The target is a phage gp6-like head-tail connector protein from Eubacteriales.

Target sequence: MTVSLEEVKLYLRVDSNEEDELITSFIFTIEELCEGVLRRPLTEFAIVPETIKQAILYGVGCLYEQREIADIKAILVFLKSVLFSYRQEEW

Starting nanobody, numbered sequentially along its chain: QVQLQESGGGLVQAGGSLRLSCAASGRTSSLIVMAWFRQTPGKEREFVAAIDIRRGVALYADSVKGRLTISRGNAKNTVSLQMNVLKPDDTAVYYCAAGFTEDEDAFEYWGQGTQVTVSS

This is the structural model for those sequences.
Amino acid sequence: MTVSLEEVKLYLRVDSNEEDELITSFIFTIEELCEGVLRRPLTEFAIVPETIKQAILYGVGCLYEQREIADIKAILVFLKSVLFSYRQEEW
Amino acid sequence: QVQLQESGGGLVQAGGSLRLSCAASGRTSSLIVMAWFRQTPGKEREFVAAIDIRRGVALYADSVKGRLTISRGNAKNTVSLQMNVLKPDDTAVYYCAAGFTEDEDAFEYWGQGTQVTVSS
């Protein structure tokens, strides 16, 4: 994982372990979306840019606040906008 | 079907401030995000800032964090970019872009751009 569970819990202001598995699943989901937008794995970054980390936190925040009603397409639109400069072109 | 109109560019001395505005008009019911990009001659467009229109959550490029602030404007589908402590390196054409629910790839629609020039 590019961001740790503890970093995400700090961002979400969560101080219990009750939702650790749920939050972990959100992290994996958003990281996978980010890799799709970037067209490359996050592990290719020696040091992951702060903007990419913020994008992951944004997406997890959306899933955490909205759960089953979360609009994944809207999340993707936002990710595409903020990750634009880091995207690998495909030809 | 969607028009983006930037305003507020100009010439300013280093350390000064400018406020850019962008208004989206036309079919805006599926608008999700508005963003600012900038470009200098011979370089690729660079992300500056984006805001989630519904939540008001903003996100910034590292190079501008703490100096530039994107916010929703008073008018519907309007955003602004408050630019403080400007540096000569901030000289660029600033483009507004908008993202919609139906967009499947990168931003398809862009404004015409507004020139910001920061003199030393």
């Amino acid at each position: 994982m590019t961001v740790s569970l503890e970093e995400v819990k700090l961002y979400l202001r969560v101080d219990s372990n009750e939702e650790d598995e749920l939050i972990t699943s959100f992290i994996f989901t958003i990281e996978e979306l980010c890799e799709g937008v970037l067209r490359r794995p996050l592990t290719e970054f020696a040091i992951v840019p702060e903007t990419i980390k913020q994008a992951i936190l944004y997406g997890v925040g959306c899933l955490y606040e909205q759960r089953e009603i979360a609009d994944i397409k809207a999340i993707l639109v936002f990710l595409k906008s903020v990750l634009f400069s880091y995207r690998q072109e495909e030809w | 079907q969607v028009q983006l109109q930037e305003s507020g560019g100009g010439l300013v001395q280093a350390g000064g401030s400018l406020r850019l505005s962008c208004a989206a008009s036309g079919r805006t019911s599926s608008l999700i995000v508005m963003a600012w990009f900038r470009q200098t001659p011979g370089k690729e467009r660079e992300f500056v800032a984006a805001i989630d229109i519904r939540r008001g959550v903003a996100l910034y490029a590292d190079s501008v964090k703490g100096r530039l602030t994107i916010s929703r404007g008073n008018a519907k589908n309007t955003v602004s970019l408050q630019m403080n402590v400007l540096k000569p390196d901030d000289t660029a054409v600033y483009y507004c872009a908008a993202g919609f629910t139906e967009d499947e790839d990168a931003f398809e629609y862009w404004g015409q751009g507004t020139q910001v020039t920061v003199s030393s």

All structures and outcomes described here are computed predictions, and none has been checked in an experiment.

The first design combined D52L in the nanobody's CDR2 loop with D103Q in CDR3. D52 had hydrogen-bonded to target Y58 and rested against that ring and F78, while D103 only grazed target K80. The pair was predicted to be severely damaging, and no reliable binding pose emerged. Leucine cannot make the aspartate's hydrogen bond, which may explain the loss, though the two edits could not be separated.

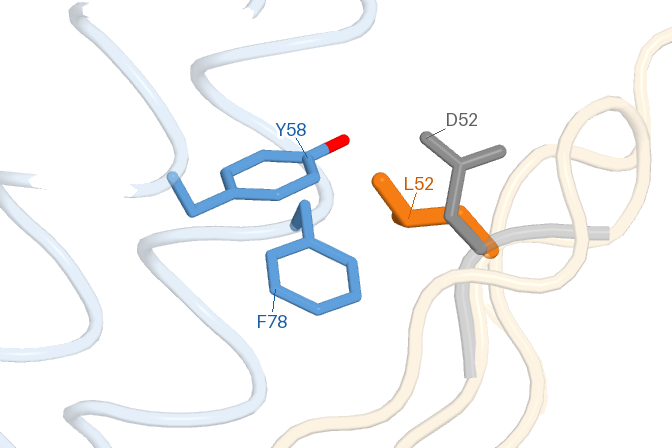
D52L laid onto the earlier pose beside target Y58 and F78, with the old side chain gray, the new one orange and target residues blue. Throughout, dashed lines are the polar contacts of just the one model drawn; the description keeps to bonds found in a majority of the models.

Next came T101I in CDR3, where the threonine had made a backbone hydrogen bond to target K73. Computed binding went up, and this became the best design so far. The isoleucine lay against target K73 and A74, so the gain plausibly came from fitting a larger nonpolar group against the alanine and the lysine's hydrocarbon stem.

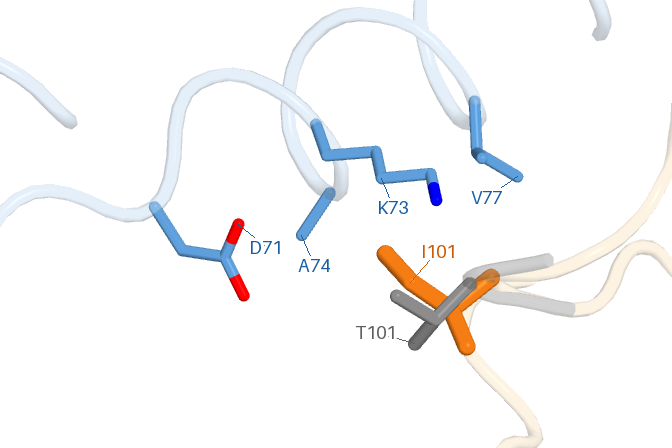
T101I with target D71, K73, A74 and V77.

D52V, made alone, replaced the hydrogen-bonding partner of target Y58. It came out far behind in the prediction, again without a trustworthy pose. Changing this aspartate was thus enough to disrupt the modelled complex, suggesting that a nonpolar side chain could not stand in for its polar contact.

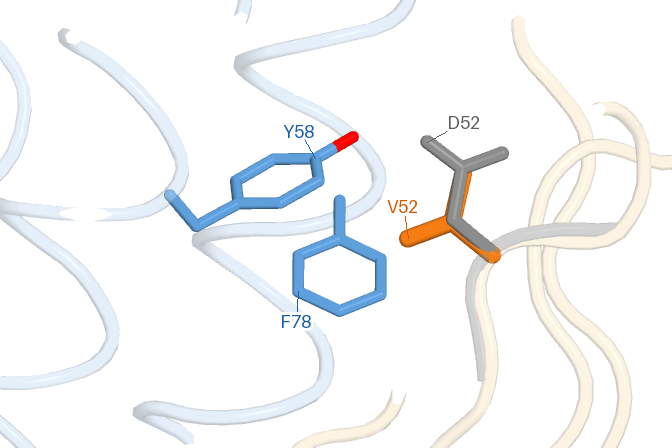
D52V laid onto the earlier pose, with target Y58 and F78.

A106G and F107V shrank neighbouring CDR3 residues, which had leaned on target K80 and S81, respectively. Together they were predicted to be advantageous and joined T101I in the best design so far. G106 only skimmed the target, while V107 formed a backbone hydrogen bond to S81. Less bulk and more flexibility may have let the loop settle against the helix.

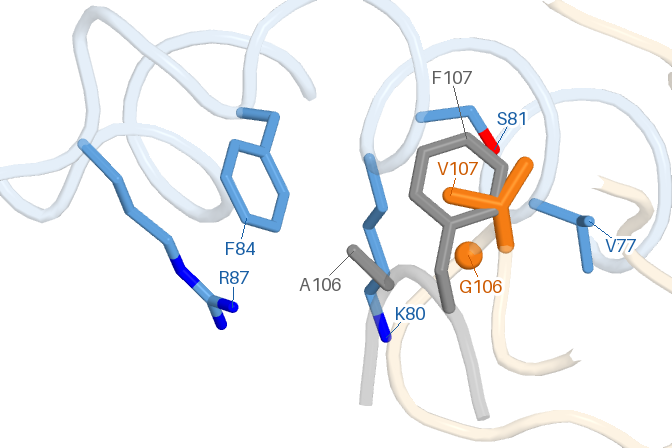
A106G and F107V with target V77, K80, S81, F84 and R87.

L59F enlarged a CDR2 residue nestled among target Q54, A55, F78 and V82. Computed binding went down. The phenylalanine kept those neighbours and reached target T51, but nanobody Y60 lost its backbone hydrogen bond to T51. The ring probably needed more room than the site offered, nudging the adjacent backbone away.

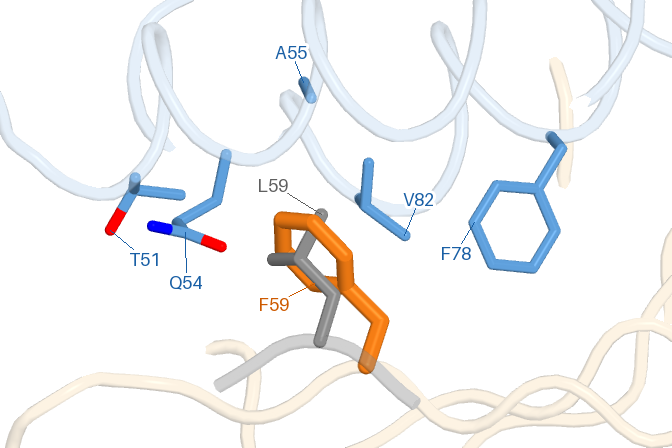
L59F with target T51, Q54, A55, F78 and V82.

The same L59F edit was then paired with G106E, at the glycine that brushed target V77, K80 and S81. This combination was predicted to be very harmful, more so than L59F alone. E106 formed a salt bridge with target K80, and F59 reached Y58. However, nanobody V107 lost its bond to S81, A50 left F78, and V57 left Y58. The new charge pair apparently came at the expense of the surrounding fit.

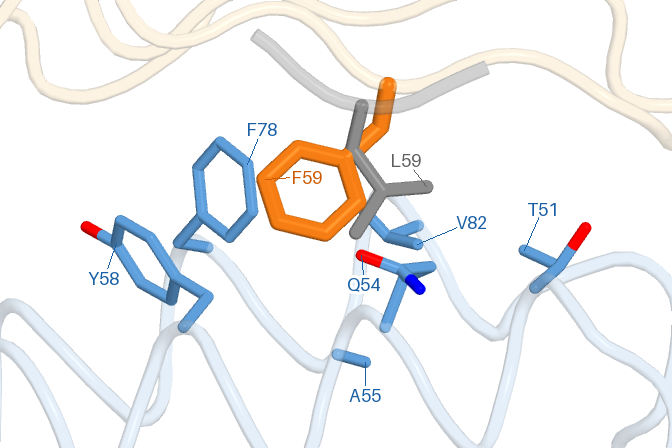
L59F with target T51, Q54, A55, Y58, F78 and V82.

F100P and V107Y both altered CDR3, where F100 had lightly touched target V77 and V107 had bonded through its backbone to S81. The design fell far behind in the prediction and had no dependable pose. Proline might have distorted the loop, or tyrosine might have crowded it, but there were no contacts to settle the question.

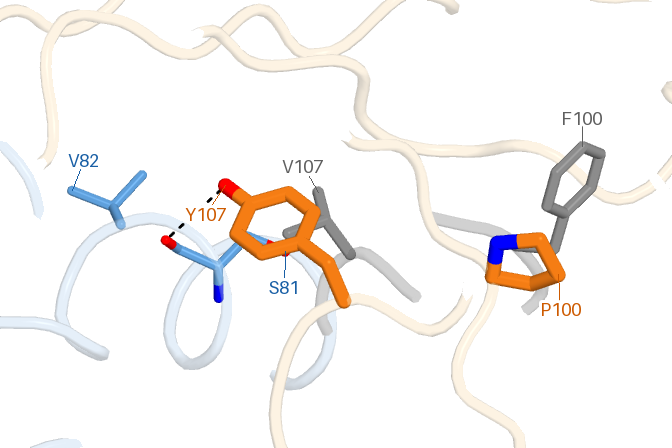
V107Y and F100P with target S81 and V82.

L59E and G106D put acids in place of the leucine beside target F78 and V82 and the glycine near K80. Computed binding dropped sharply. D106 made a salt bridge with target R87, but nanobody V107 and V33 both lost contact with S81. E59 remained against F78 and V82, where burying a charge was probably costly. For a second time, a salt bridge from position 106 accompanied the loss of V107's hydrogen bond.

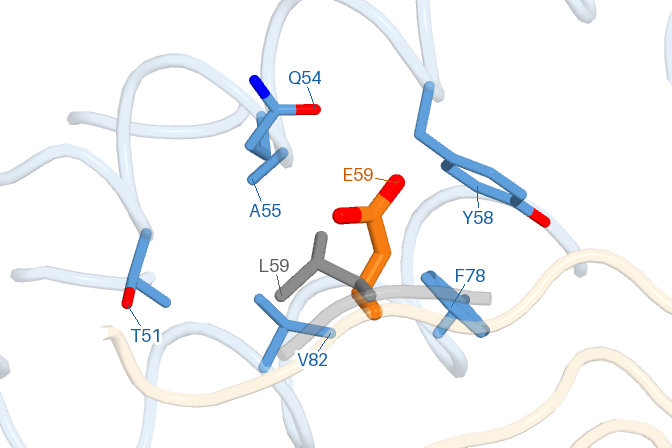
L59E with target T51, Q54, A55, Y58, F78 and V82.

E104D shortened a CDR3 residue whose backbone hydrogen-bonded to target K80. The edit was predicted to be harmless, with no clear gain, and was not kept. D104 made the same bond, as might be expected of a contact through the main chain, and nanobody I101 added a backbone bond to target K73.

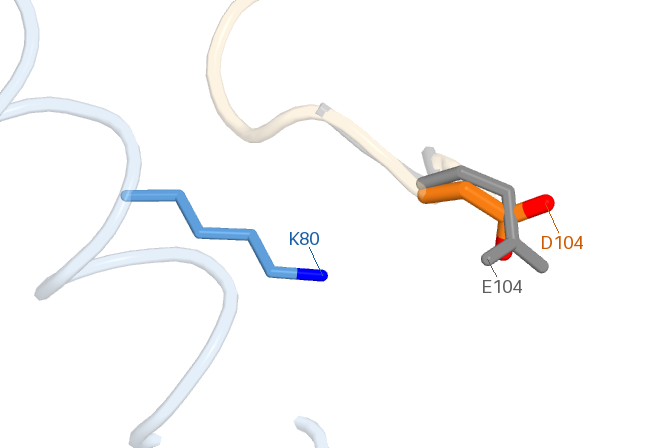
E104D with target K80.

R55W was tried alongside L59F in CDR2. The arginine had lain against target C62 and formed a salt bridge with target E65, while the leucine occupied its site by F78 and V82. The prediction put this design far behind. F59 kept the leucine's neighbours, but W55 touched target Q66 in place of the arginine's partners. Since the drop exceeded that for L59F alone, the tryptophan likely added to it, through its bulk or the missing salt bridge.

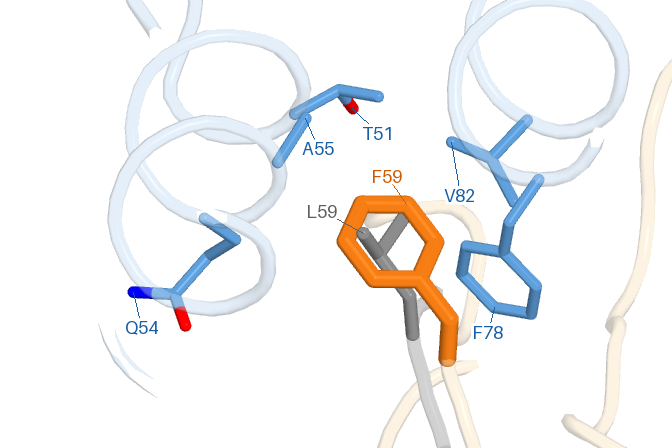
L59F with target T51, Q54, A55, F78 and V82.

L59A and D103S trimmed the leucine among target Q54, A55, F78 and V82 and the aspartate that grazed V77. This design came out ahead in the prediction, and both edits were carried forward. A59 still touched Q54, F78 and V82, while S103 stayed peripheral. In the nanobody framework, D62 gained contact with target P49, and K65 with target Q54. A smaller residue at 59 may have let this stretch draw closer, although removing the charge at 103 could also have helped.

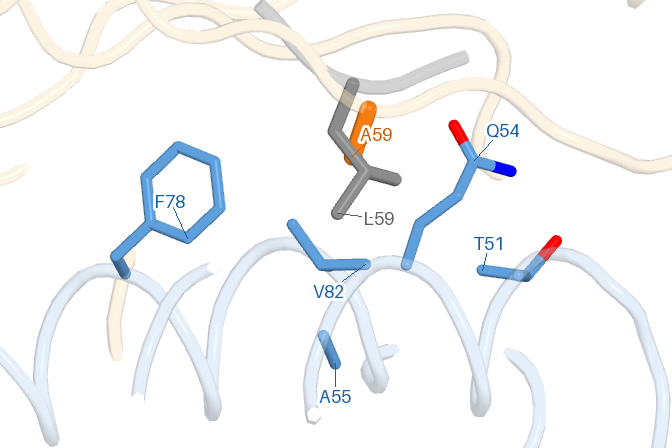
L59A with target T51, Q54, A55, F78 and V82.

D52W and V57W placed tryptophans at two CDR2 positions that contacted target Y58, one of them through a hydrogen bond. They were predicted to be highly damaging. W52 spread across target C62, A74, I75 and F78, and W57 touched Y58 and C62. Yet the aspartate's bond was gone, and nanobody A59 lost its hold on Q54 and F78. The large rings may have propped the loop away from its earlier seat.

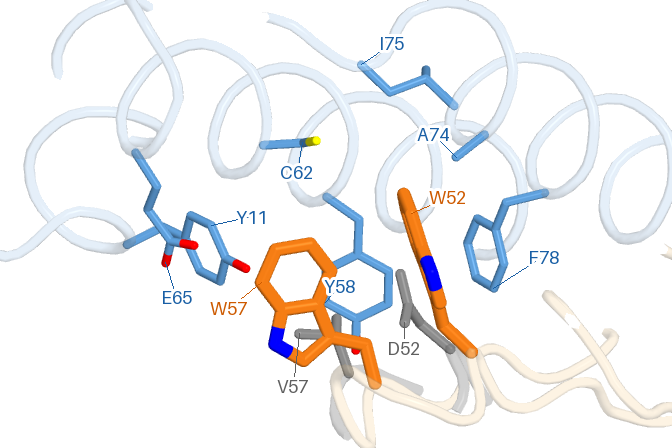
D52W and V57W with target Y58, C62, A74, I75 and F78.

Another design joined V57K, at the valine resting on target Y58, with G99F, at a CDR3 glycine just within reach of V77. Computed binding fell steeply. K57 stayed on Y58, and F99 met target S81 and F84. Elsewhere, nanobody D105 lost its salt bridge to target R87, and the framework contacts with P49 and Q54 disappeared. Such scattered losses suggested that the whole nanobody had shifted, perhaps to accommodate the new ring.

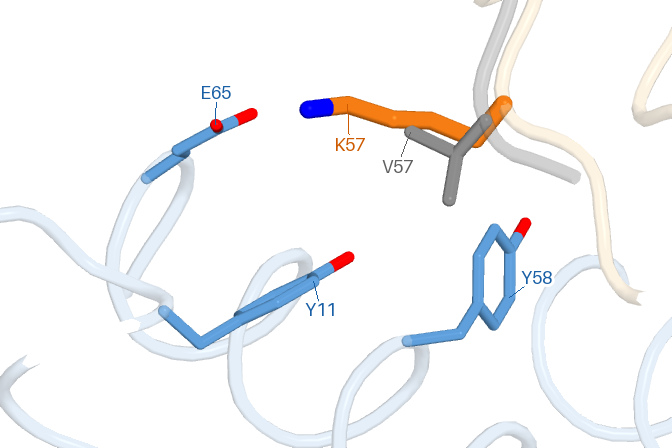
V57K with target Y11, Y58 and E65.

I32L reshaped a CDR1 residue lying on target A74 and V77, while A50L enlarged a CDR2 residue that lightly touched F78 and V82. The pair was predicted to be very harmful. L32 kept the same partners, and L50 pressed on F78, S81 and V82, but nanobody V33 lost S81 and A59 lost F78. Nanobody E44 also came near the like-charged target E89. One reading is that L50 displaced its neighbours in an already full space.

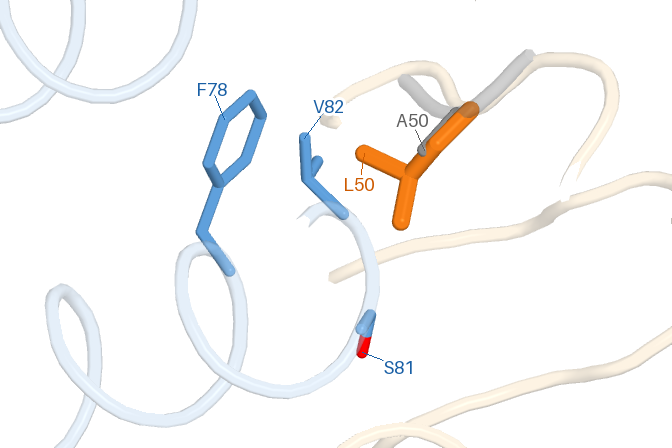
A50L with target F78, S81 and V82.

A50V modified that same alanine near target F78 and V82, together with R55Y at the arginine paired with target E65. The design came out behind in the prediction. V50 sat against F78 and V82, and Y55 hydrogen-bonded to target Q66. Along with the arginine's salt bridge, one between nanobody K65 and target E50 vanished, and V33 again lost S81. Crowding at nanobody position 50 may have contributed here too.

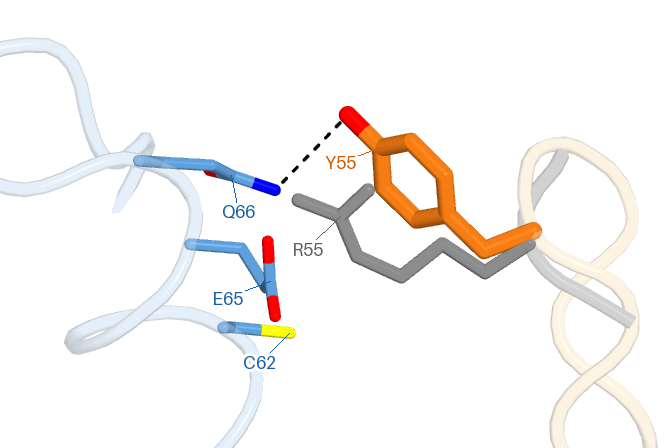
R55Y with target C62, E65 and Q66.

R55L and V107Q changed the arginine contacting target C62 and E65 and the valine bonded to S81. Computed binding was essentially unchanged, and neither edit was adopted. L55 made little contact, and nanobody D105 lost its salt bridge to R87. Q107, however, hydrogen-bonded to target S81 and the backbone of K80 and lay against F84. These gains may have offset the losses, or the salt bridges may have mattered little.

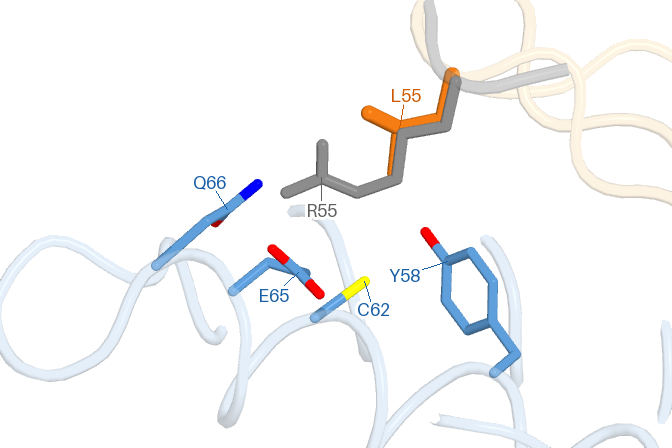
R55L with target Y58, C62, E65 and Q66.

V57G removed the side chain resting on target Y58, and I101Q replaced the one on K73 and A74. The combination was predicted to be tolerated, leaving the best design so far in place. G57 only brushed Y58 and F78, while Q101 found a hydrogen bond to target D71. That polar contact may have compensated for the lost nonpolar ones.

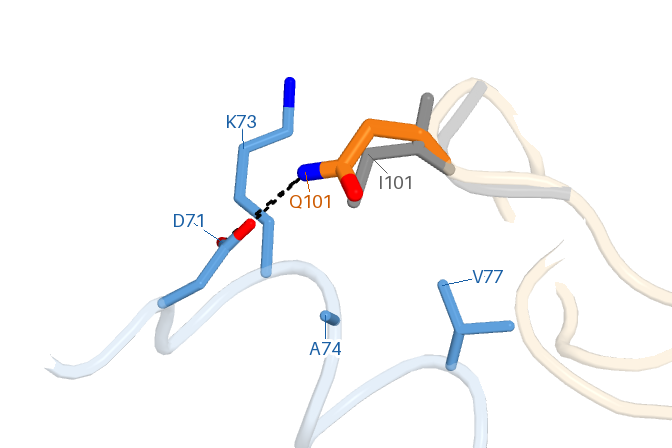
I101Q with target D71, K73, A74 and V77.

R54K changed a CDR2 residue with no steady target partner, and D105E lengthened the CDR3 acid paired with target R87. The design came out level in the prediction and was set aside. K54 likewise stayed clear of the target, and E105 kept the salt bridge, so preserving the charges seemed sufficient.

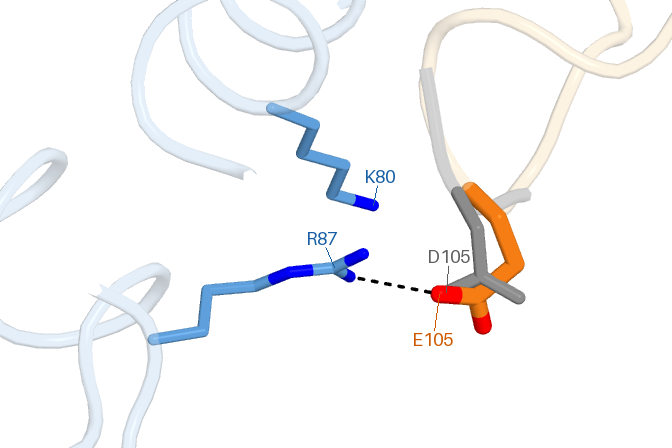
D105E with target K80 and R87.

D52M and I101K replaced the aspartate bonded to target Y58 and the isoleucine on K73 and A74. Computed binding went far down. M52 retained only F78, K101 retained only K73, and the framework lost contacts with target P49 and E50. The missing bond to Y58 was a likely cause, though placing one lysine against another may also have hurt.

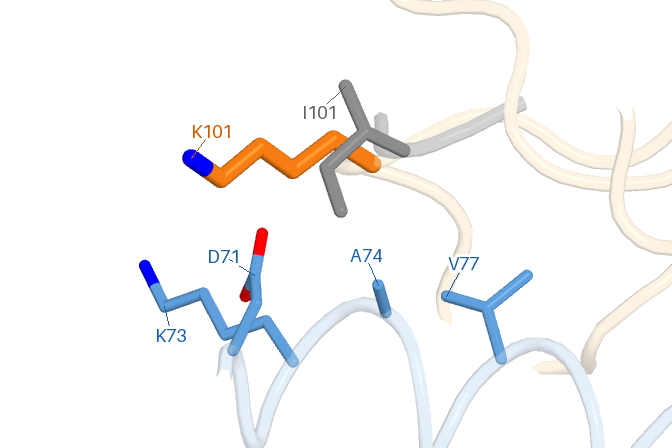
I101K with target D71, K73, A74 and V77.

The best design overall carried L59A, T101I, D103S, A106G and F107V. It came out far ahead of the starting nanobody in the prediction, with a confidently modelled interface.

Final sequence: QVQLQESGGGLVQAGGSLRLSCAASGRTSSLIVMAWFRQTPGKEREFVAAIDIRRGVAAYADSVKGRLTISRGNAKNTVSLQMNVLKPDDTAVYYCAAGFIESEDGVEYWGQGTQVTVSS

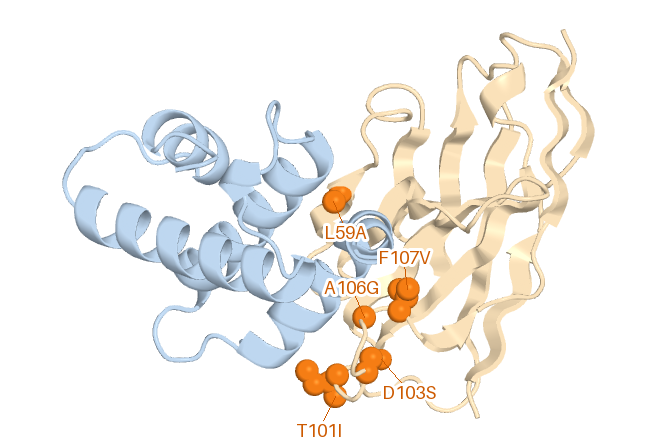
The final complex, with the target pale blue, the nanobody pale orange and the side chains that differ from the start as orange spheres.

Against this mostly helical site, the predictions favor keeping nanobody D52, which hydrogen-bonded to target Y58 and lay against F78. Every design that replaced it fell far behind, although only nonpolar replacements were tried. Around it, the modelled interface rested on nanobody I32 and V33 against target A74, V77, F78 and S81, with F47 on V82 and both F37 and W110 on F84. Framework residues Y60, D62 and K65 supplied polar contacts to target E50, T51 and Q54.

The predictions also favor small residues at nanobody positions 50, 59 and 106, where the best design had alanine, alanine and glycine, though the evidence came mostly from paired edits. Isoleucine suited position 101 and valine suited 107, with glutamine tolerated at each when combined with another edit. Either acid served at 104 and 105, and arginine at 55 offered a salt bridge to target E65 without appearing indispensable.

The changes to avoid, by these predictions, are extra bulk in CDR2 and acids at 106. Both often made new contacts while established ones were lost nearby, so an edit is best judged by its effect on the whole interface.